The surface that this antibody Fv covered on its target, a phosphopantetheine-containing protein from Gammaproteobacteria, was mostly helical, with acidic side chains lying beside hydrophobic ones. Every structure and binding effect described here was computed, not measured.

Target sequence: MHKHEFIALVEDFMDIKLTESAMSMQLVDLEGWDSLHAVRLLSELEMLTGHPVPIPAFLKANTLGDIHRLATLEEAL

Starting design: VH: EVQLQESGPSLVKPSQTLSLTCSVTGDSVTSRYFNWIRKFPGNKLEYMGYISPRGRTRYNPSLESRISITRDTSKNQYYLQLNSVTTEDTATYFCARWFLPFTIDYWGQGTTLTVSS VL: QAVVTQESALTTSPGETVTLTCRSSTGAVTEGHNPNWVQEKPDHLFTGLIGGTDRRMPGVPARFSGSLIGDKAALTITGAQTEDEAIYFCALWQGKILVFGGGTKLTVL

Computed backbone of the complex, before any changes:
């Protein structure tokens, strides 16, 4: 999943406008981000990619870039 | 193999509501993003909107006051409703799937709708 | 709303390389526009070819490739075939929706 595809997915999921600088932004600083959105995004990523995202690694993510890296790790496998 | 099939009326009068069905086989209507796209006379395509795996909808701003996309997961179908149609809504309507976010892979055959008095 | 512009028509011959382009009225086309290419053959037969700029859909012949060239998205057909005669649409992500170009009619003589 390319960075731009991921950003577009999150913009749609959160109904917000993002720039590429959002990849390094802390998740707690994203407008409307909370644990419910985290679980829903994980579920959507798993459905779209067809690969499970490790819950422990997902829960340790601090930035959107961290989440994107998890979503792209399945391509290497 | 994923297949998408549109169905609905071929003729609707102005001011009525258009209702179309897309039947999905080979995939679940909750597994991907499913879309409605229409083609006008003169070969112009317009993206109308989508329904997400969790049932969230997003619409083209030009249609937002008139459009509704819904689904029935037990029938594996999703639907287009377009209110207050005019002759400018005459088009061939397609359902389509996103393979990954924003990448269109499968298209239906299309169903032609004429709005005429 | 952005306007997406394509060549209205192009003519090529079997075995030749042809490139179709896709431009946005808002500026340079980037990876963030997630360029898509779709082929239409007679009787409304639509097939997705390319998404994410260069990602070929399963079953699409290798002669089709996508790229960014300058400020535009591009679809290149290397060694065009007579069955490639079709209308080709590009679509660009514009934040909330895809916006389609006017389509390029490719004739293969």
């Amino acid at each position: 999943m390319h960075k731009h595809e991921f950003i577009a997915l999150v913009e749609d999921f959160m109904d917000i406008k993002l720039t590429e600088s959002a990849m390094s932004m802390q998740l707690v600083d994203l407008e409307g981000w909370d644990s419910l959105h985290a679980v829903r995004l994980l579920s959507e990523l798993e459905m779209l990619t067809g690969h499970p995202v490790p819950i422990p690694a997902f829960l340790k993510a601090n930035t959107l870039g961290d989440i994107h890296r998890l979503a792209t790790l399945e391509e290497a496998l | 193999e994923v297949q998408l099939q549109e169905s609905g009326p071929s003729l609707v009068k102005p001011s009525q509501t258009l209702s179309l069905t897309c039947s999905v086989t080979g995939d679940s209507v909750t597994s991907r993003y499913f879309n409605w796209i229409r083609k006008f006379p003169g070969n112009k395509l317009e993206y109308m909107g989508y329904i997400s795996p969790r049932g969230r909808t997003r619409y083209n701003p030009s249609l937002e006051s008139r459009i509704s996309i819904t689904r029935d997961t037990s029938k594996n179908q999703y639907y287009l409703q377009l209110n207050s149609v005019t002759t400018e809504d005459t088009a061939t309507y397609f359902c389509a799937r996103w393979f990954l976010p924003f990448t269109i892979d499968y298209w239906g055959q299309g169903t032609t709708l004429t709005v005429s008095s | 709303q952005a306007v997406v512009t394509q060549e209205s028509a192009l003519t090529t011959s079997p075995g030749e390389t042809v490139t179709l382009t896709c431009r946005s009225s808002t500026g340079a086309v980037t990876e963030g526009h997630n360029p898509n290419w779709v082929q239409e053959k007679p009787d409304h037969l639509f097939t997705g070819l390319i998404g994410g700029t260069d990602r070929r859909m399963p079953g699409v012949p290798a002669r089709f490739s996508g790229s960014l060239i300058g400020d535009k998205a591009a679809l290149t057909i290397t060694g065009a075939q007579t069955e490639d005669e079709a209308i080709y649409f590009c679509a660009l992500w514009q934040g909330k929706i895809l916006v389609f170009g006017g389509g390029t009619k490719l004739t293969v003589l």

Numbering runs sequentially along each chain; binder residues carry VH or VL, and unprefixed residues belong to the target. At the start, VH Y50, VH R56 and VH R58 gathered around D12, VH Y33 lay against E44 and L48, VH F102 covered A8 and L9, and VL R55 paired with E5.

Round 1 put VL R55→I in the binder, giving what was likely a poorer binder than the starting design. The arginine, in CDR-L2, had formed a salt bridge with E5, which isoleucine cannot do. The variant could not be placed reliably, so blaming the lost bridge is an inference.

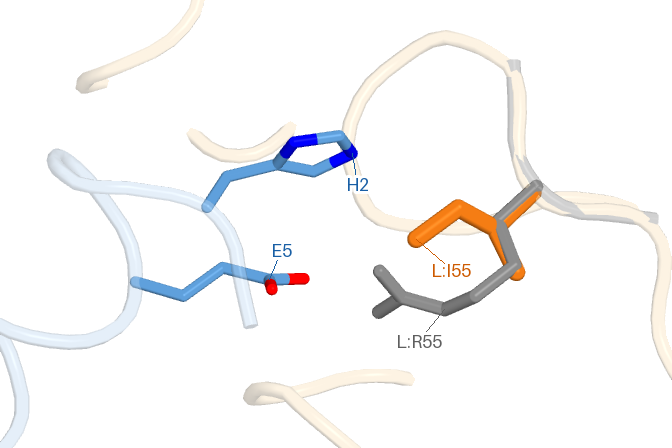
VL R55→I is overlaid on the earlier pose near H2 and E5, with the old side chain gray, the new one orange and target residues blue. The close-ups each come from a single predicted structure, whose polar contacts are dashed; only those that persist from model to model count as bonds in the text.

In round 2, predicted affinity for the VL N34→H + VL G52→S variant went up. Both original residues had only grazed the target. The histidine in CDR-L1 now rested against H4, E5 and A8, while the serine in CDR-L2 hydrogen-bonded to E5. Either could have driven the gain, and both were carried forward.

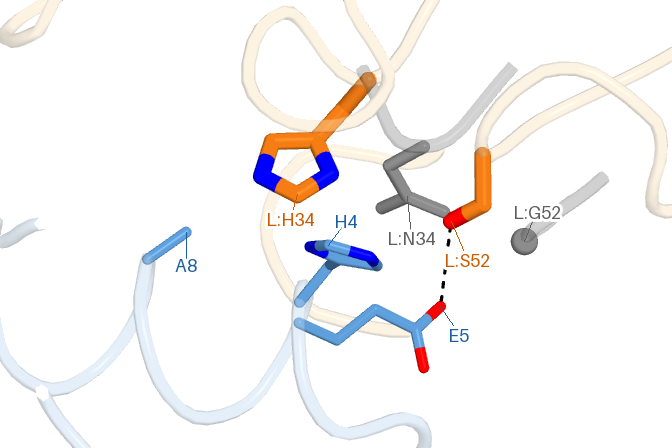
VL N34→H + VL G52→S is shown with H4, E5 and A8.

For round 3's VH R54→G + VL G32→R variant, binding was expected to be weaker than that of the best design so far. The glycine in CDR-H2 traded packing against S43 for a backbone hydrogen bond to E44, and the new CDR-L1 arginine formed a salt bridge with E11. This round alone could not assign the blame.

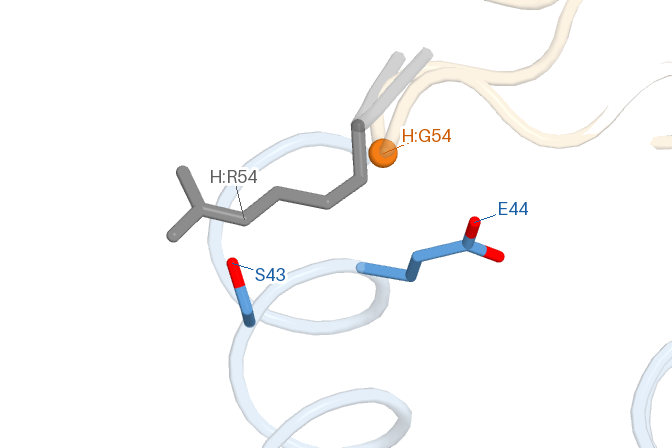
VH R54→G is shown beside S43 and E44.

Round 4 assessed VL G32→R alone, and its predicted binding was weaker than that of the best design so far. Where glycine had made no lasting contact, arginine leaned on H4 and paired with E11. These favorable-looking contacts did not explain the decline.

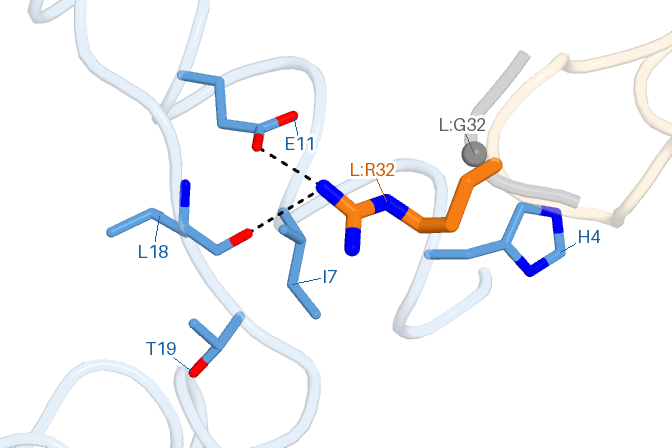
VL G32→R is shown among H4, I7, E11, L18 and T19.

In round 5, the computed effect of VH P101→M on binding was a reduction. The CDR-H3 proline had only brushed L9 and L48, whereas methionine packed against E5 and L9. Exchanging a rigid ring for a flexible chain may have cost more than the packing returned.

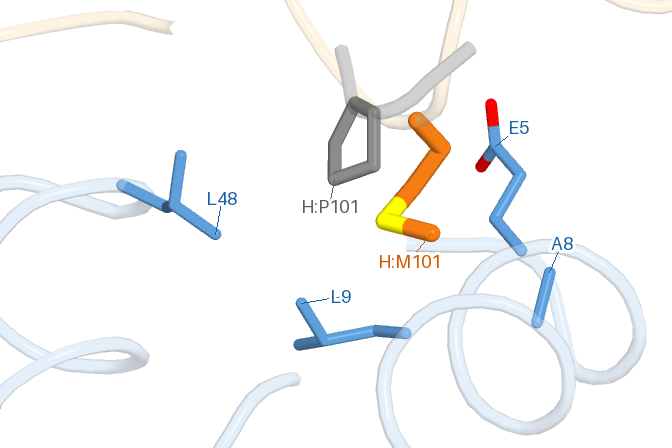
VH P101→M is shown with E5, A8, L9 and L48.

VH S31→D, in round 6, was likely a setback. This CDR-H1 serine had skimmed M47 and L48; aspartate skimmed only M47, and VH P53 lost its packing against L48. A charge was perhaps unwelcome beside these hydrophobic residues.

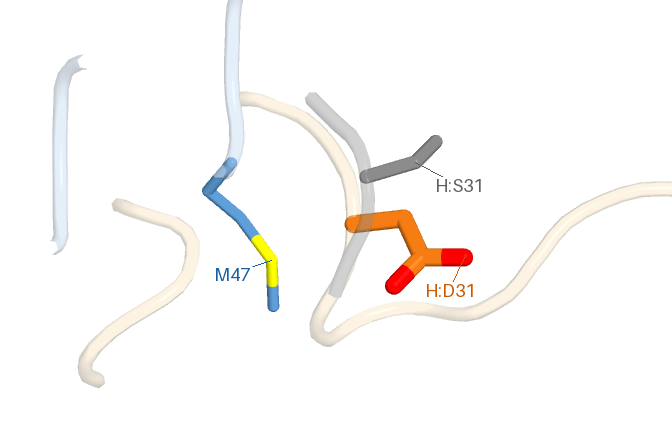
VH S31→D is shown next to M47.

Round 7 introduced VH T30→N + VH Y50→L + VL G52's replacement, VL S52→L, likely making a far poorer binder. VH T30 had scarcely reached M47, but VH Y50 had hydrogen-bonded to D12, and VL S52 to E5. No dependable pose emerged. Leucine can make neither bond, a plausible cause, though no substitution was isolated.

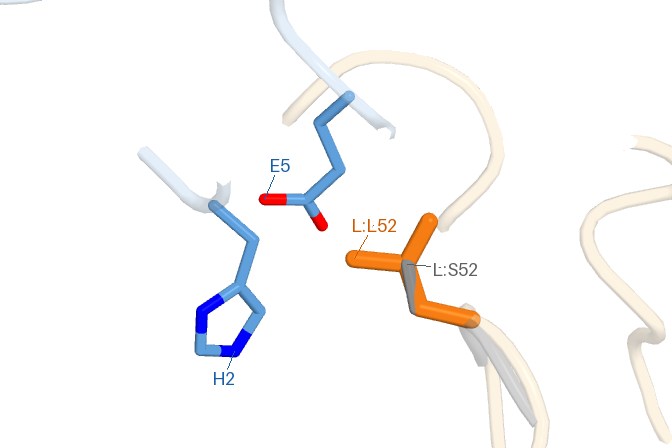
VL S52→L is overlaid on the earlier pose near H2 and E5.

In round 8, VL R55→I returned on the round 2 design, and predicted affinity fell sharply. Here the arginine had hydrogen-bonded to H2 as well as pairing with E5. Again the variant had no reliable placement, suggesting that this site needed the arginine's polar contacts.

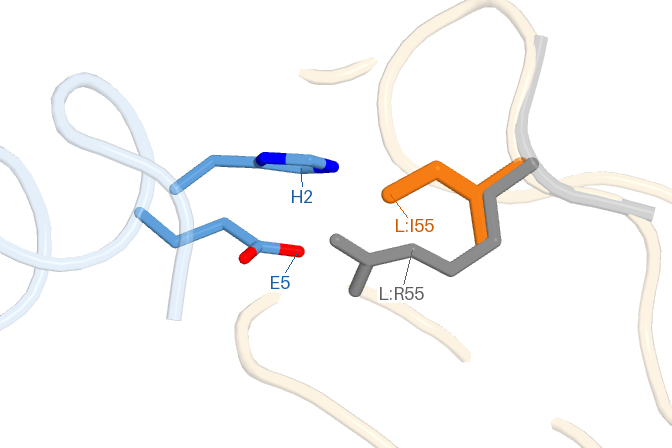
VL R55→I is superimposed on the earlier pose beside H2 and E5.

For round 9's VH Y50→N + VH S52→T + VH R56→E variant, binding was expected to be far weaker. Within CDR-H2, VH Y50 had held D12, VH S52 had grazed E44, and VH R56 had bridged D12 and E44 while resting on F13. The new pose was uncertain, but a glutamate between those acids would probably be repelled.

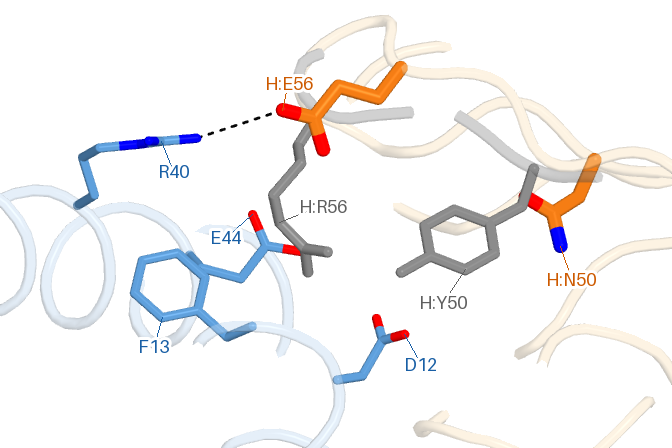
VH R56→E + VH Y50→N is shown with D12, F13, R40 and E44.

Round 10 assessed VL W93→R, whose predicted binding was on par with the best design so far. The CDR-L3 tryptophan had hardly touched D12, while arginine formed a salt bridge with E11. Meanwhile VH Y33 shifted from E44 and L48 to D12, and VH P53 came off M47, possibly offsetting the new bridge. The substitution was not kept.

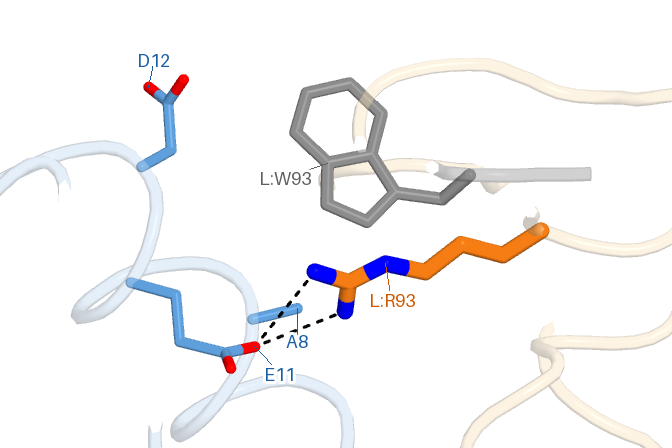
VL W93→R is shown near A8, E11 and D12.

In round 11, the computed effect of VH S52→F + VH R56→P + VH R58→S was a large reduction in binding. The arginines that paired with D12 were gone, and a bulky ring replaced the serine near E44. With no trustworthy pose, lost charge pairing was a reasonable guess, as were crowding and loop distortion.

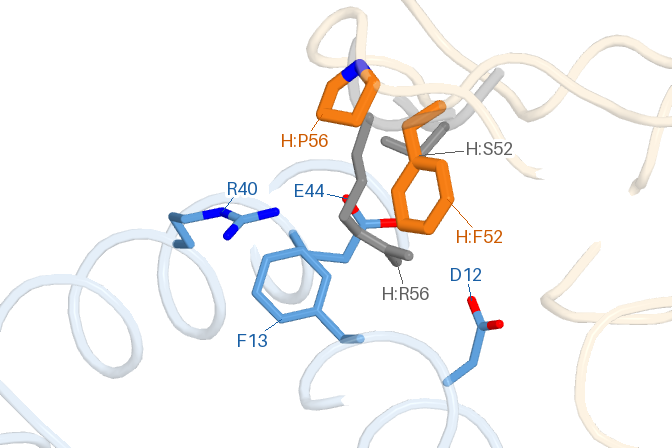
VH R56→P + VH S52→F is shown with D12, F13, R40 and E44.

VH T103→S, in round 12, was likely a wash. Both threonine and serine merely brushed E5 from CDR-H3, so the missing methyl group apparently mattered little, despite added VL contacts with H2, H4 and E5. The round 2 design remained the best design so far.

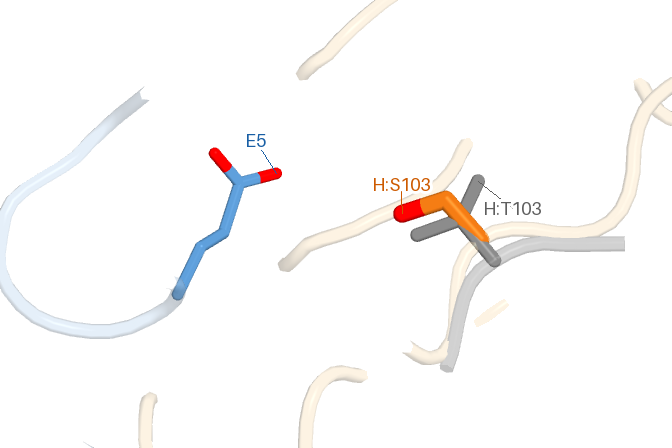
VH T103→S is shown beside E5.

Round 13 put VH T30→R + VH S31→R + VL S52→F in the binder, likely making it far poorer. The VH residues had only skirted the patch around M47, whereas VL S52 had hydrogen-bonded to E5. Phenylalanine cannot supply that bond and may have crowded the site, but the pose was unreliable and the arginines could also have contributed.

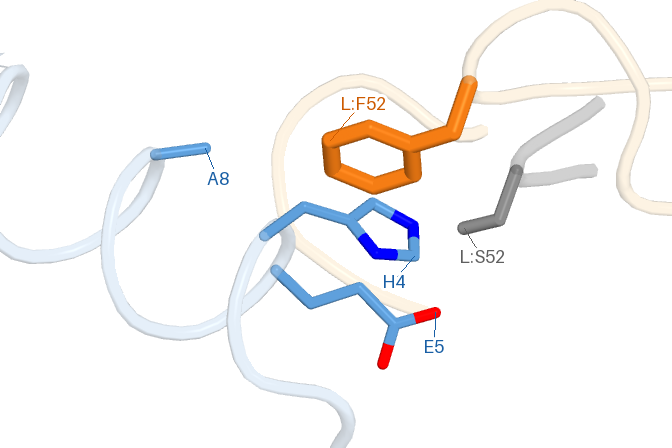
VL S52→F is shown with H4, E5 and A8.

In round 14, predicted affinity for VH F99→Y + VH P101→I + VL G32→R went up. Neither aromatic residue at VH 99 held a steady contact. Isoleucine replaced proline's glancing touch with packing against E5, A8 and L9, and VL R32 again met H4 and E11. Branched isoleucine may have fitted with less floppiness than methionine, but it was never tested alone. All three substitutions were carried forward, including the arginine that had been unfavorable by itself.

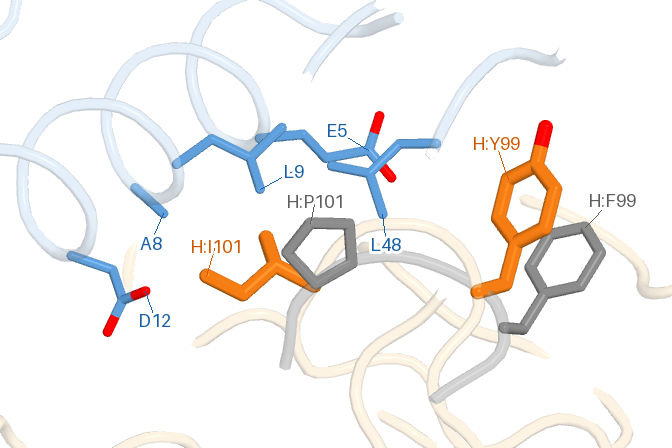
VH P101→I + VH F99→Y is shown with E5, A8, L9, D12 and L48.

For round 15's VH R54→G variant, binding was expected to be stronger than that of the best design so far. In that design the arginine had pressed against the target's R40, putting like charges together; glycine only grazed E44. Relief of repulsion was a plausible reason, and would fit round 3, where the arginine being replaced had rested on S43 instead. The glycine was kept.

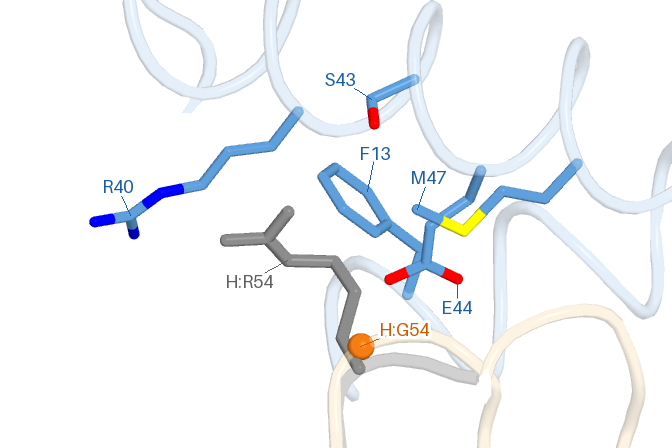
VH R54→G is shown among F13, R40, S43, E44 and M47.

Round 16 reassessed VL W93→R, and its predicted binding was stronger than that of the best design so far. Tryptophan had made no lasting contact, while arginine paired with E11. This time VH Y33 and VH P53 lost no contacts, which may explain the difference from round 10. The substitution was carried forward.

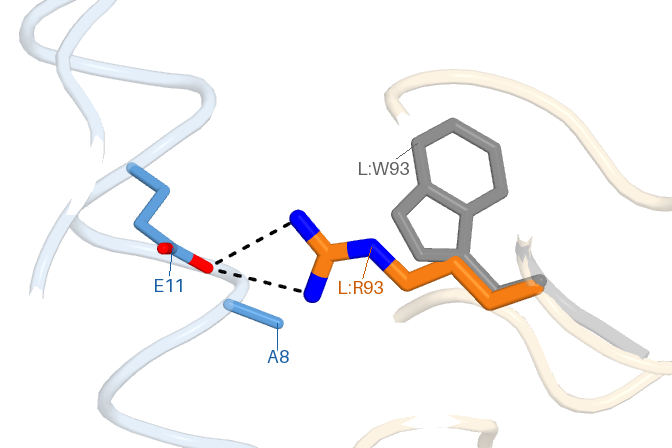
VL W93→R is shown near A8 and E11.

In round 17, the computed effect of VH Y50→E + VH L100→H was a large reduction in binding. The tyrosine had packed against and hydrogen-bonded to D12, and the CDR-H3 leucine had nestled against M1, E5 and L48. No convincing pose was found. An acid facing D12 and a polar ring at a largely hydrophobic site were both suspects.

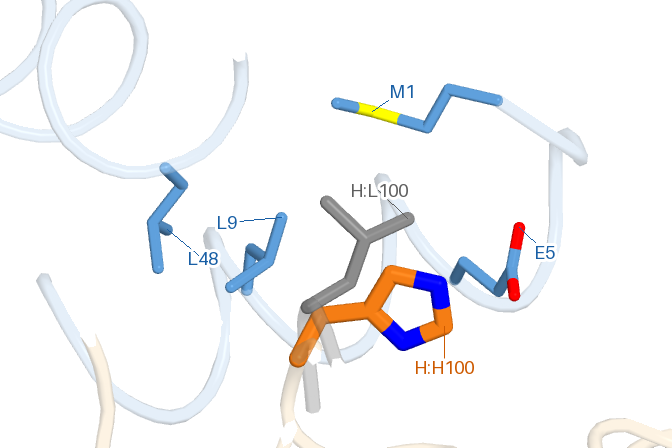
VH L100→H is overlaid on the earlier pose near M1, E5, L9 and L48.

VH P53→I + VL E31→N, in round 18, was likely a wash. Isoleucine in CDR-H2 extended proline's packing from L48 to E44 and M47, while asparagine in CDR-L1 lay against H4 as glutamate had. VH Y33 came off L48 and VH I101 shifted from D12 to E5, perhaps cancelling any gain. Neither substitution was kept.

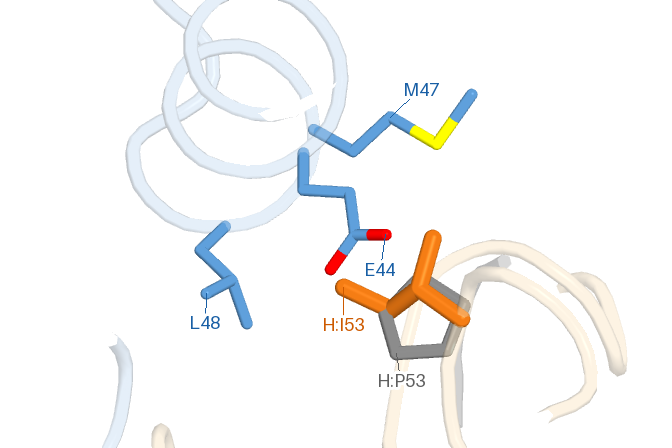
VH P53→I is shown with E44, M47 and L48.

The best design overall came from round 16 and was predicted to bind far better than the start. It carried VH R54→G + VH F99→Y + VH P101→I + VL G32→R + VL N34→H + VL G52→S + VL W93→R.

Final design: VH: EVQLQESGPSLVKPSQTLSLTCSVTGDSVTSRYFNWIRKFPGNKLEYMGYISPGGRTRYNPSLESRISITRDTSKNQYYLQLNSVTTEDTATYFCARWYLIFTIDYWGQGTTLTVSS VL: QAVVTQESALTTSPGETVTLTCRSSTGAVTERHHPNWVQEKPDHLFTGLIGSTDRRMPGVPARFSGSLIGDKAALTITGAQTEDEAIYFCALRQGKILVFGGGTKLTVL

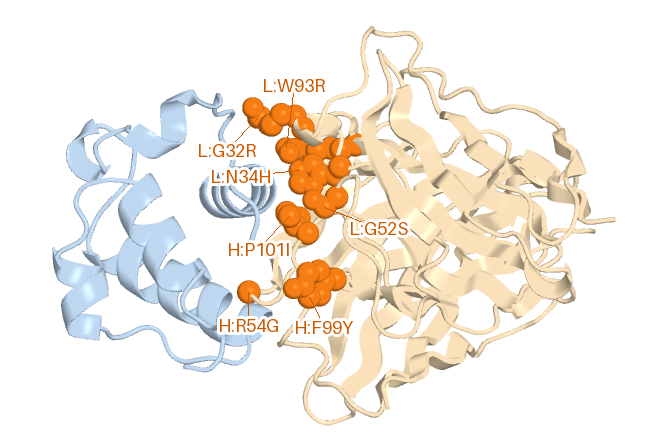
The whole final complex is shown with the target pale blue, the binder pale orange and side chains that differ from the start as orange spheres.

The predictions favored a binder that met the target's acids with positive charges and hydrogen-bond donors. E5 was served by arginine at VL 55, a small hydroxyl at VL 52 and histidine packing at VL 34. D12 was held by tyrosines at VH 33 and VH 50 and arginines at VH 56 and VH 58. E11 paired with arginines at VL 32 and VL 93, although a salt bridge there did not guarantee a gain. Hydrophobic side chains at VH 100, VH 101 and VH 102 covered M1, A8, L9 and L48.

The predictions argued against a positive charge at VH 54 when it faced R40, aspartate at VH 31, methionine at VH 101 and isoleucine at VL 55. Combined substitutions also cautioned, less directly, against bulky hydrophobic residues at VL 52, acids facing D12, and removing the CDR-H2 tyrosine and arginines that surrounded that aspartate.